Student: The target is a bacterial 4-vinyl reductase 4VR domain-containing protein.

Target sequence: MIPSDHFVRFYNEVFKALEDKGHSHIVAYWRELGRIQSRELAARFRAGGLQACYDYWKRILKEEDCKGRLTLTEDYFEFRMDRCPSLAKVLDNDASPSPLYCDHCAGWVEPVIRSAGLHLVCDMESRSEPHCVLRVYRDQALARAYERQATLPSHPYARATAKSTKRHAAPT

Starting binder: GEEATIEYLRENIGDKDLLDEAIRTIRKGYQALAVLAKVLAMSGDPEDNERIVKRIEKLFVRQVIDHYVNN

Predicted starting complex, target first:
Amino acid sequence: MIPSDHFVRFYNEVFKALEDKGHSHIVAYWRELGRIQSRELAARFRAGGLQACYDYWKRILKEEDCKGRLTLTEDYFEFRMDRCPSLAKVLDNDASPSPLYCDHCAGWVEPVIRSAGLHLVCDMESRSEPHCVLRVYRDQALARAYERQATLPSHPYARATAKSTKRHAAPT
Amino acid sequence: GEEATIEYLRENIGDKDLLDEAIRTIRKGYQALAVLAKVLAMSGDPEDNERIVKRIEKLFVRQVIDHYVNN
């Protein structure tokens, strides 16, 4: 989203501070920030579907100096990020970066995509190397099929639920 | 604060495109700080939460000024 050194360091510190409070805080942050920043974008995606996604990420690719490739088919839009300048800068600038840094991309974009009746799959691939794949599908079944084959799909909201389940799993 | 930082940038950046970029950066950062403050307020001591927000604000503002003004 924001590739400059000062924003990358800023978000990395925000995520670390929220992680200290617990995963539910960082989830609340992504949800609220996405809600505030995305009303116009959600309307564009609802009106234009996959083409609107392509048009948006084409602008992001240029404006944020990303290295990547865009693909648009009848079934899906794909942004293949060959080099993510955001994660690259985090890794260059912080010996102990937020382990959830890559999850933030899905964290605020997923609600926008869902509100348009579309289906996001974000394959982070590693979290530690600055490359990933973002796909948006028209059909949920196709999205789920791609997700099952993904290397490391992001589930930013499911993590809070998993932590709650672990607390209840202790025998008593 | 946000307004004081923007005025400082106007006084110290002559290139209009660079100034416009710096101002957009400040406005987006303060929007993100407001969300941070709101989310931190879900729990914990209000004074501790305010200190966290102020520390991150100082980091952000200093890095923006270093990048656009002092580089």

Tutor: All structures and binding effects here are predictions from modelled interfaces, not measurements.

Student: What happens with asparagine in place of the binder's Lys28, leucine in place of Val35 and histidine in place of Phe60?

Tutor: Predicted affinity falls, so the starting binder remains the template, the best design so far. Leu35 keeps valine's target partners, but Asn28 and His60 both lose the target's Phe7. Uncovering that ring may be the cost.

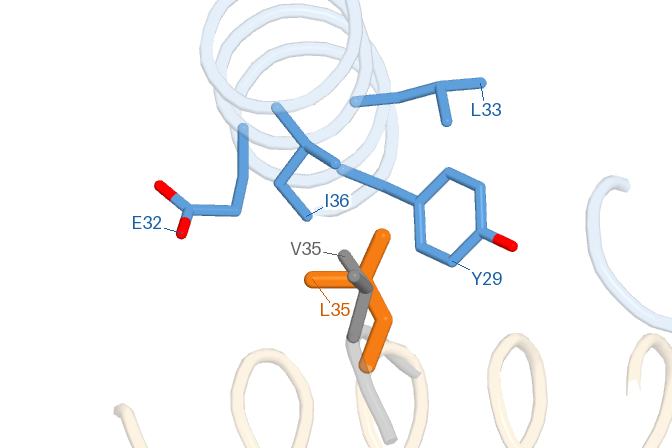
Leucine in place of Val35 near target Tyr29, Glu32 and Leu33, with the old side chain gray, the new orange and target residues blue. Only one of the repeated predictions is pictured each time, with dashes for its possible hydrogen bonds; a bond that most other predictions lack is treated as absent in the text.

Student: And lysine in place of Ala32, with phenylalanine in place of Leu33?

Tutor: The calculation disfavors it. Lys32 hydrogen-bonds to the target's Tyr11 and Gln37, but the binder's Gln31 loses its own bond to Gln37, and nearby packing thins. Phe33, like leucine, rests on target Phe10. The long lysine may crowd this spot.

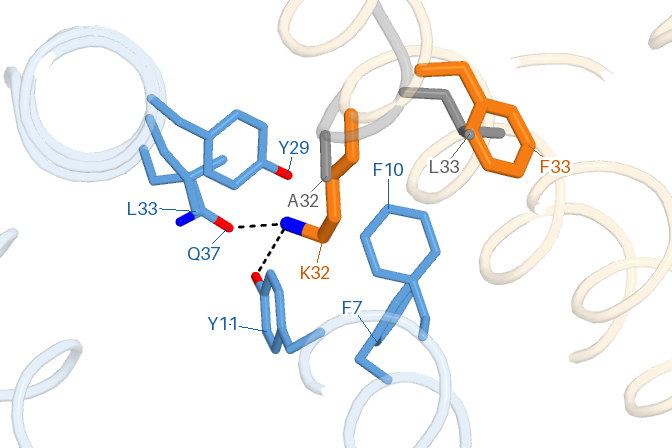
Lysine in place of Ala32 and phenylalanine in place of Leu33, near target Phe10, Tyr11 and Gln37.

Student: What about isoleucine in place of Leu36 and asparagine in place of Val64?

Tutor: Predicted binding is much weaker. Ile36, branching closer to the backbone, still meets the target's Val14 and Tyr29 but misses Leu18. Polar Asn64 gives up valine's packing on target His6. Either loss could matter.

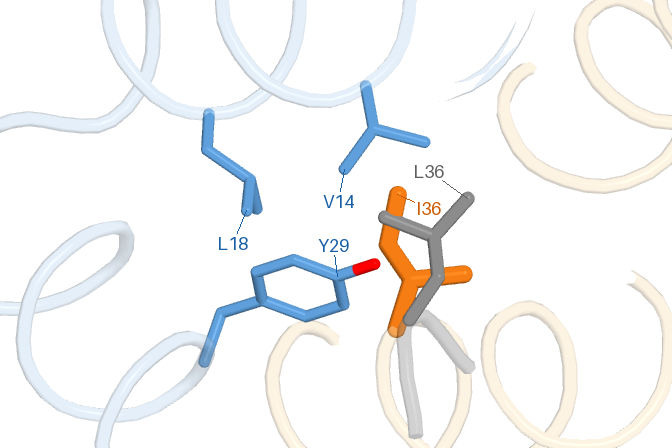
Isoleucine in place of Leu36, near target Val14, Leu18 and Tyr29.

Student: Suppose phenylalanine in place of Leu33 comes with arginine in place of Lys38.

Tutor: Predicted affinity hardly moves, and the template stays. Phe33 keeps the contact with target Phe10, and Arg38 preserves the salt bridge to target Glu32. That suggests lysine was the problem in the earlier pairing.

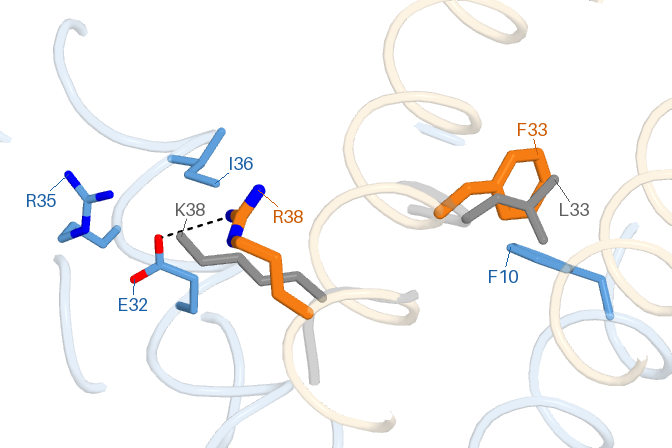
Arginine in place of Lys38 and phenylalanine in place of Leu33, near target Phe10, Glu32 and Arg35.

Student: And asparagine in place of Lys28, again with phenylalanine in place of Leu33?

Tutor: This design is disfavored by the calculation. Asn28 trades packing on target Phe7 for a backbone hydrogen bond to target Gln37. Asparagine is the likelier cause, but Lys28 makes that same trade harmlessly in the previous design, so the contacts leave the drop unexplained.

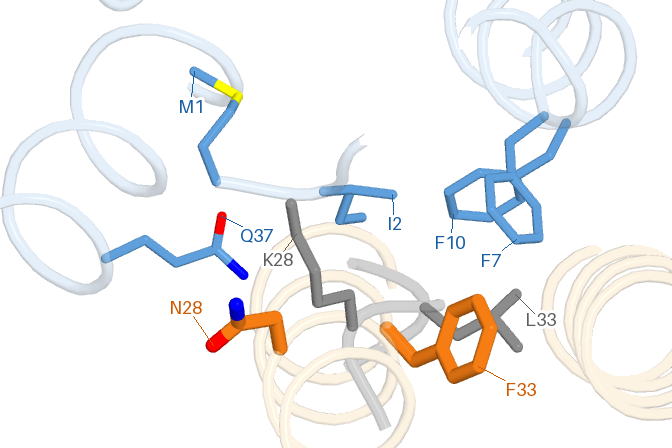
Asparagine in place of Lys28 and phenylalanine in place of Leu33, near target Phe7, Phe10 and Gln37.

Student: How about serine in place of Leu40 and arginine in place of Gln63?

Tutor: Predicted binding is about the same. Ser40 loses packing on the target's Leu18 and Lys21, while Arg63 brings positive charge near target Arg9. New backbone hydrogen bonds linking the binder's Ser40 and Ser43 to Lys21 may compensate.

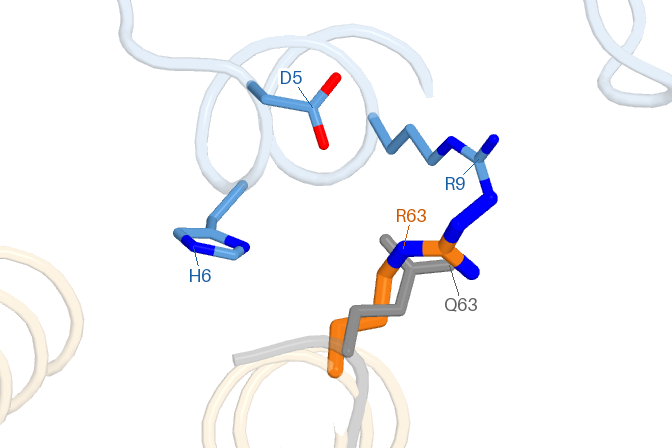
Arginine in place of Gln63, near target Asp5, His6 and Arg9.

Student: What does aspartate in place of Gly29 do, with asparagine in place of Ser43?

Tutor: It lowers predicted affinity. Asn43 keeps serine's hydrogen bond to target His25. Asp29 gains one to target His6, but the binder's Lys28 and Leu33 come off the target's Phe7 and Phe10. Glycine only grazes those rings, and its smallness may let the helix sit close.

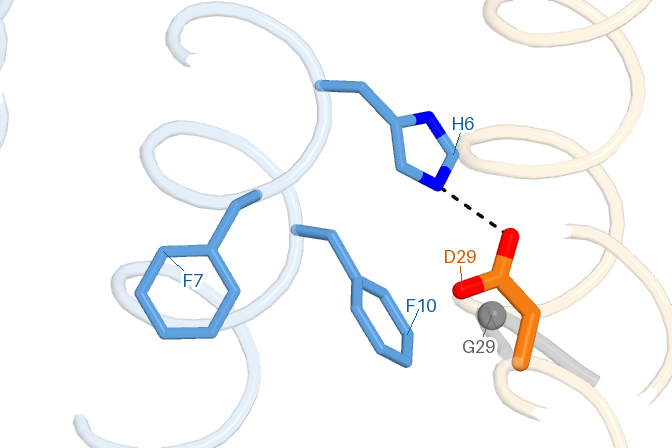
Aspartate in place of Gly29, near target His6, Phe7 and Phe10.

Student: Take valine in place of Leu33, isoleucine in place of Lys38 and arginine in place of Gly44.

Tutor: The calculation strongly disfavors them, and the binder finds no reliable placement. Valine shortens the side chain facing target Phe10, isoleucine cannot form a salt bridge with target Glu32, and arginine adds positive charge near target Lys21. These are only possible causes.

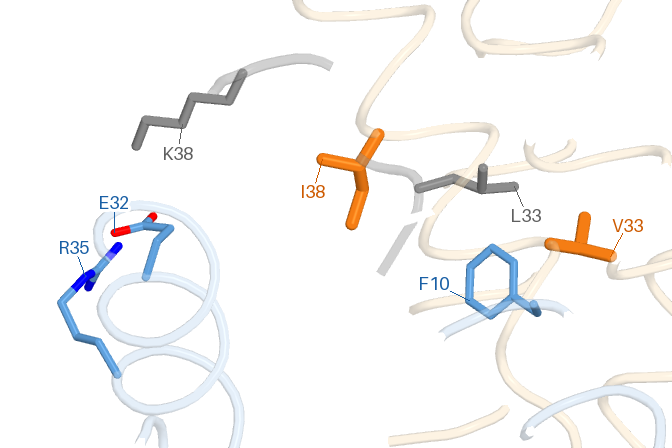
Isoleucine in place of Lys38 and valine in place of Leu33, overlaid on the template's pose near target Phe10, Glu32 and Arg35.

Student: What about isoleucine in place of Gly29, threonine in place of Leu33 and tyrosine in place of Phe60?

Tutor: Predicted binding is weaker. Ile29 packs against the target's Phe7 and Phe10, but Thr33 scarcely reaches Phe10, and Tyr60 leaves Phe7 for target Arg9 and Glu13. Bulk at position 29 may again unsettle its neighbors, though it isn't tested alone.

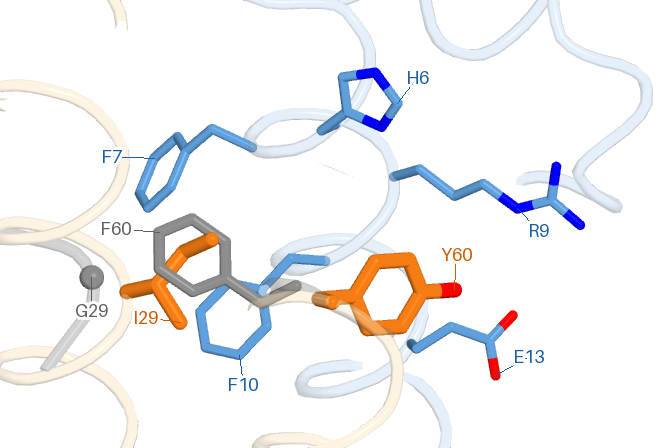
Tyrosine in place of Phe60 and isoleucine in place of Gly29, near target Phe7, Arg9, Phe10 and Glu13.

Student: And aspartate in place of Ala32, with isoleucine in place of Val39?

Tutor: Predicted affinity rises, and this becomes the template. Asp32 keeps alanine's packing on the target's Phe10, Tyr11 and Leu33, adding a hydrogen bond to Tyr11 and a backbone-mediated one to target Tyr29. The binder's Lys28 now bonds to Tyr11 too, while Ile39 extends to target Leu18. A short carboxylate plausibly suits the tyrosine hydroxyl without crowding.

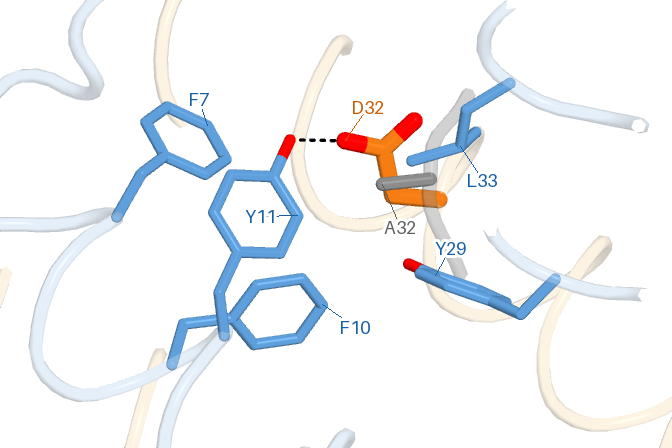
Aspartate in place of Ala32, near target Phe10, Tyr11, Tyr29 and Leu33.

Student: From there, what about glutamine in place of Lys28, glycine in place of Ala34 and valine in place of Ile39?

Tutor: Little changes in predicted affinity. Gln28 holds target Phe7 but drops the bond to Tyr11, position 34 has no lasting target contact either way, and Val39 lets go of target Leu18. Tolerating valine's return suggests that Asp32 supplies most of the previous gain.

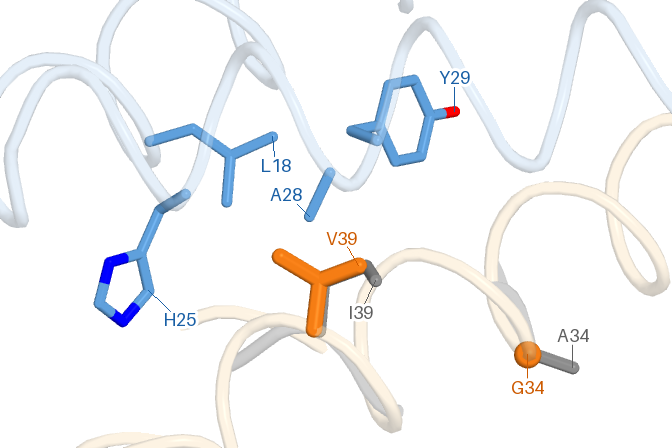
Valine in place of Ile39 and glycine in place of Ala34, with target Leu18, His25, Ala28 and Tyr29.

Student: And valine in place of Lys28, with histidine in place of Lys38?

Tutor: The calculation has no real preference. Val28 loses the bond to target Tyr11 but packs on target Ile2 and Phe7. In this template Lys38 only brushes target Glu32, so histidine's lack of contact probably costs little.

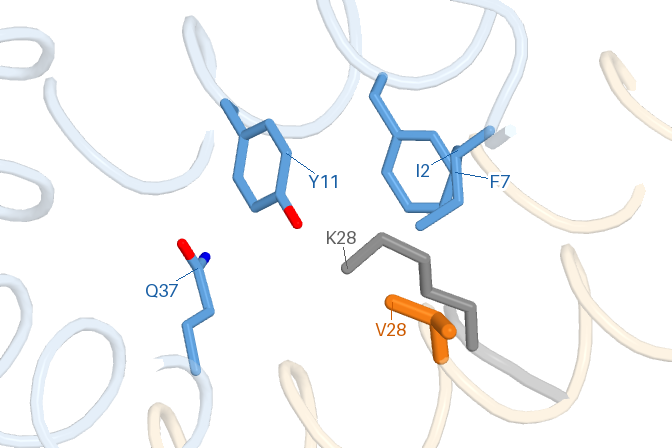
Valine in place of Lys28, near target Ile2, Phe7 and Tyr11.

Student: How do proline in place of Thr25, isoleucine in place of Val35 and asparagine in place of Leu59 fare?

Tutor: Predicted binding holds level. Ile35 covers the same target residues as valine: Tyr29, Glu32 and Leu33. Pro25 keeps target Phe7 but loses His6, and Asn59 leaves target Glu13. Those lost contacts seem dispensable.

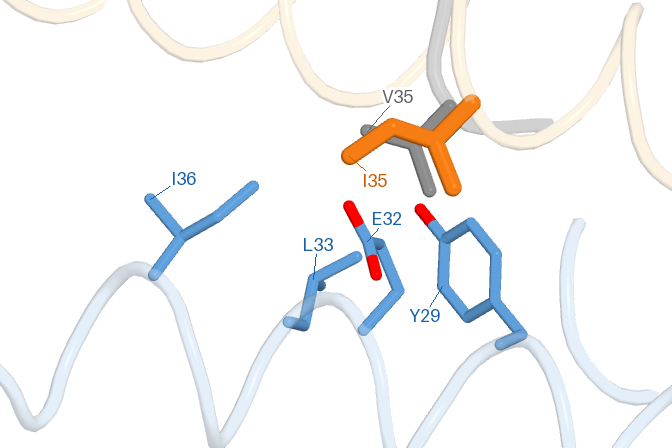
Isoleucine in place of Val35, near target Tyr29, Glu32 and Leu33.

Student: What of methionine in place of Lys28, alanine in place of Lys38 and isoleucine in place of Phe60?

Tutor: Predicted affinity falls sharply, and the binder sits differently. Met28 moves from the target's Phe7 and Tyr11 to the patch around Tyr29 and Ile36, Ala38 lands on target Phe10, and Ile60 makes no stable contact. Since positions 28 and 38 accept other substitutions, losing Phe60's ring is the leading suspect.

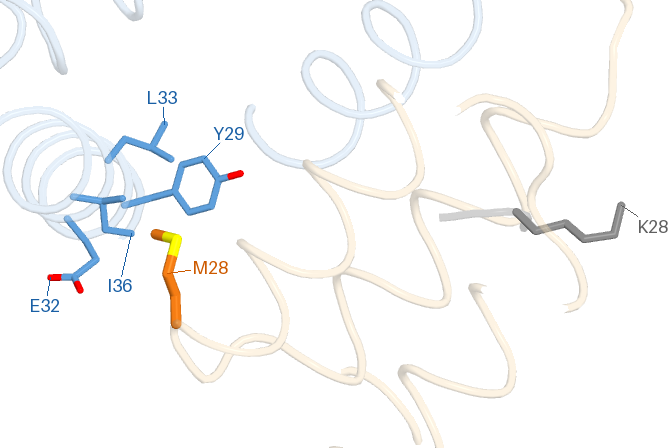
Methionine in place of Lys28, with the template overlaid on the new pose near target Tyr29, Glu32, Leu33 and Ile36.

Student: And proline in place of Gly44, methionine in place of Leu59 and aspartate in place of Gln63?

Tutor: The calculation favors this design, which becomes the template. Asp63 turns glutamine's packing on target Arg9 into a salt bridge, and flexible Met59 reaches Arg9 while keeping target Glu13. Pro44 has no steady target contact but may stiffen the loop. Their shares can't be separated.

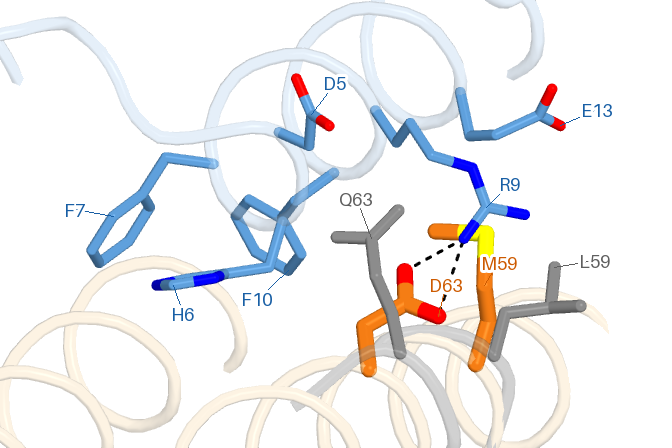
Aspartate in place of Gln63 and methionine in place of Leu59, near target His6, Arg9 and Glu13.

Student: What follows from valine in place of Ile39, serine in place of Met42 and histidine in place of Asp63?

Tutor: Predicted binding is essentially unchanged. Val39 keeps isoleucine's partners, while Ser42 loses most of methionine's contact with target His25. His63 gives up the salt bridge, but it and the binder's Tyr68 hydrogen-bond to target His6, perhaps making up the difference.

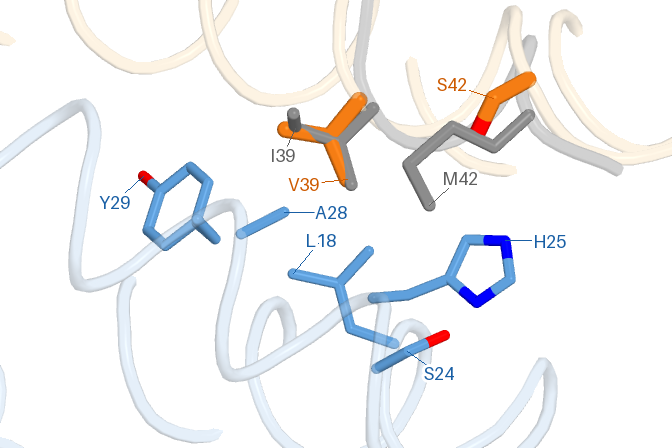
Valine in place of Ile39 and serine in place of Met42, near target His25, Ala28 and Tyr29.

Student: How about methionine in place of Asp32 and arginine in place of Ile56?

Tutor: Predicted binding is far weaker. Met32 retains the packing but loses the hydrogen bond to target Tyr11. Arg56 bonds to the backbone of target Glu13 but abandons Phe10 and Val14, a nonpolar surface that isoleucine probably suits better. Both substitutions may hurt.

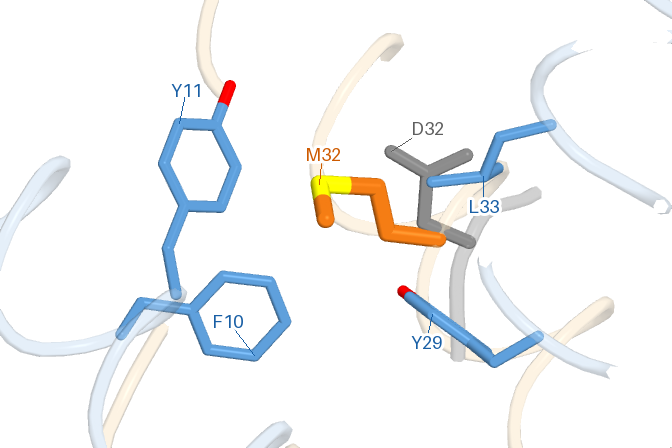
Methionine in place of Asp32, near target Phe10, Tyr11, Tyr29 and Leu33.

Student: And leucine in place of Asp32, with histidine in place of Lys38?

Tutor: The calculation heavily disfavors it and yields no trustworthy pose. His38 is tolerated in an earlier design, which points to Leu32: it is bulkier than aspartate, and its side chain cannot hydrogen-bond to target Tyr11.

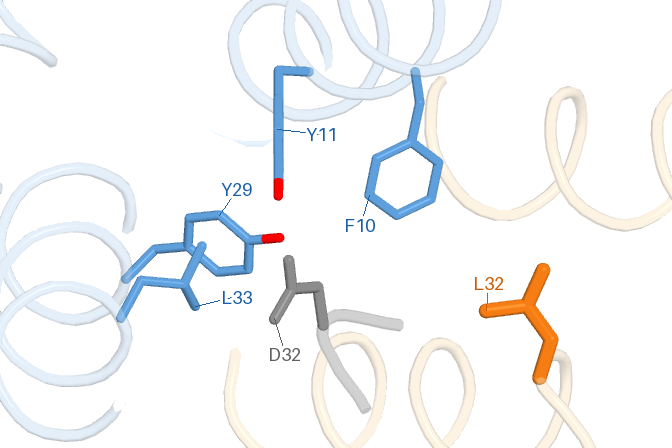
Leucine in place of Asp32, overlaid on the template's pose near target Phe10, Tyr11, Tyr29 and Leu33.

Student: Which design is best overall?

Tutor: The template carrying Asp32, Ile39, Pro44, Met59 and Asp63. Its predicted binding is much stronger than the starting binder's, and its interface is modelled with confidence.

Final binder: GEEATIEYLRENIGDKDLLDEAIRTIRKGYQDLAVLAKILAMSPDPEDNERIVKRIEKMFVRDVIDHYVNN

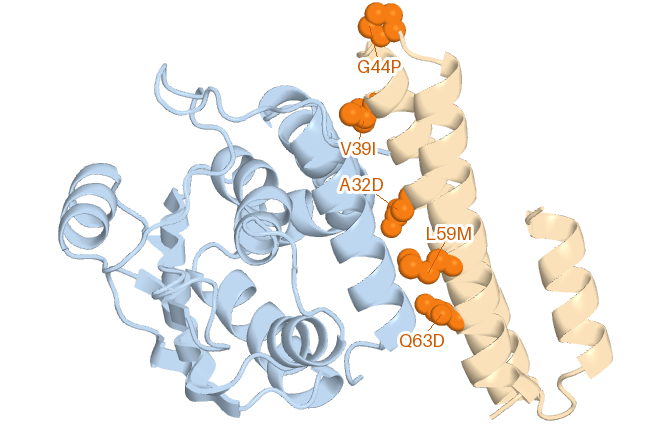
The final complex, with the target pale blue, the binder pale orange and side chains that differ from the start as orange spheres.

Student: So what does this target want?

Tutor: The predictions favor nonpolar packing from the binder's second and third helices: leucine or phenylalanine at 33, Ile56 and Phe60 around the target's Phe10, Leu36 against its Val14 and Leu18, and aliphatic side chains at 35 and 39 along its Tyr29. Binder position 32 does best with aspartate, short and able to bond to target Tyr11. At the edge, the favored design sets Met59 and Asp63 against target Arg9, though histidine at 63 is tolerated.

Most substitutions come in groups, so the warnings are inferences. The predictions argue against longer or greasier side chains at binder position 32, replacing Gly29 or Phe60, asparagine at 28, shrinking Leu33, isoleucine at 36, charge at 56 and a polar side chain at 64.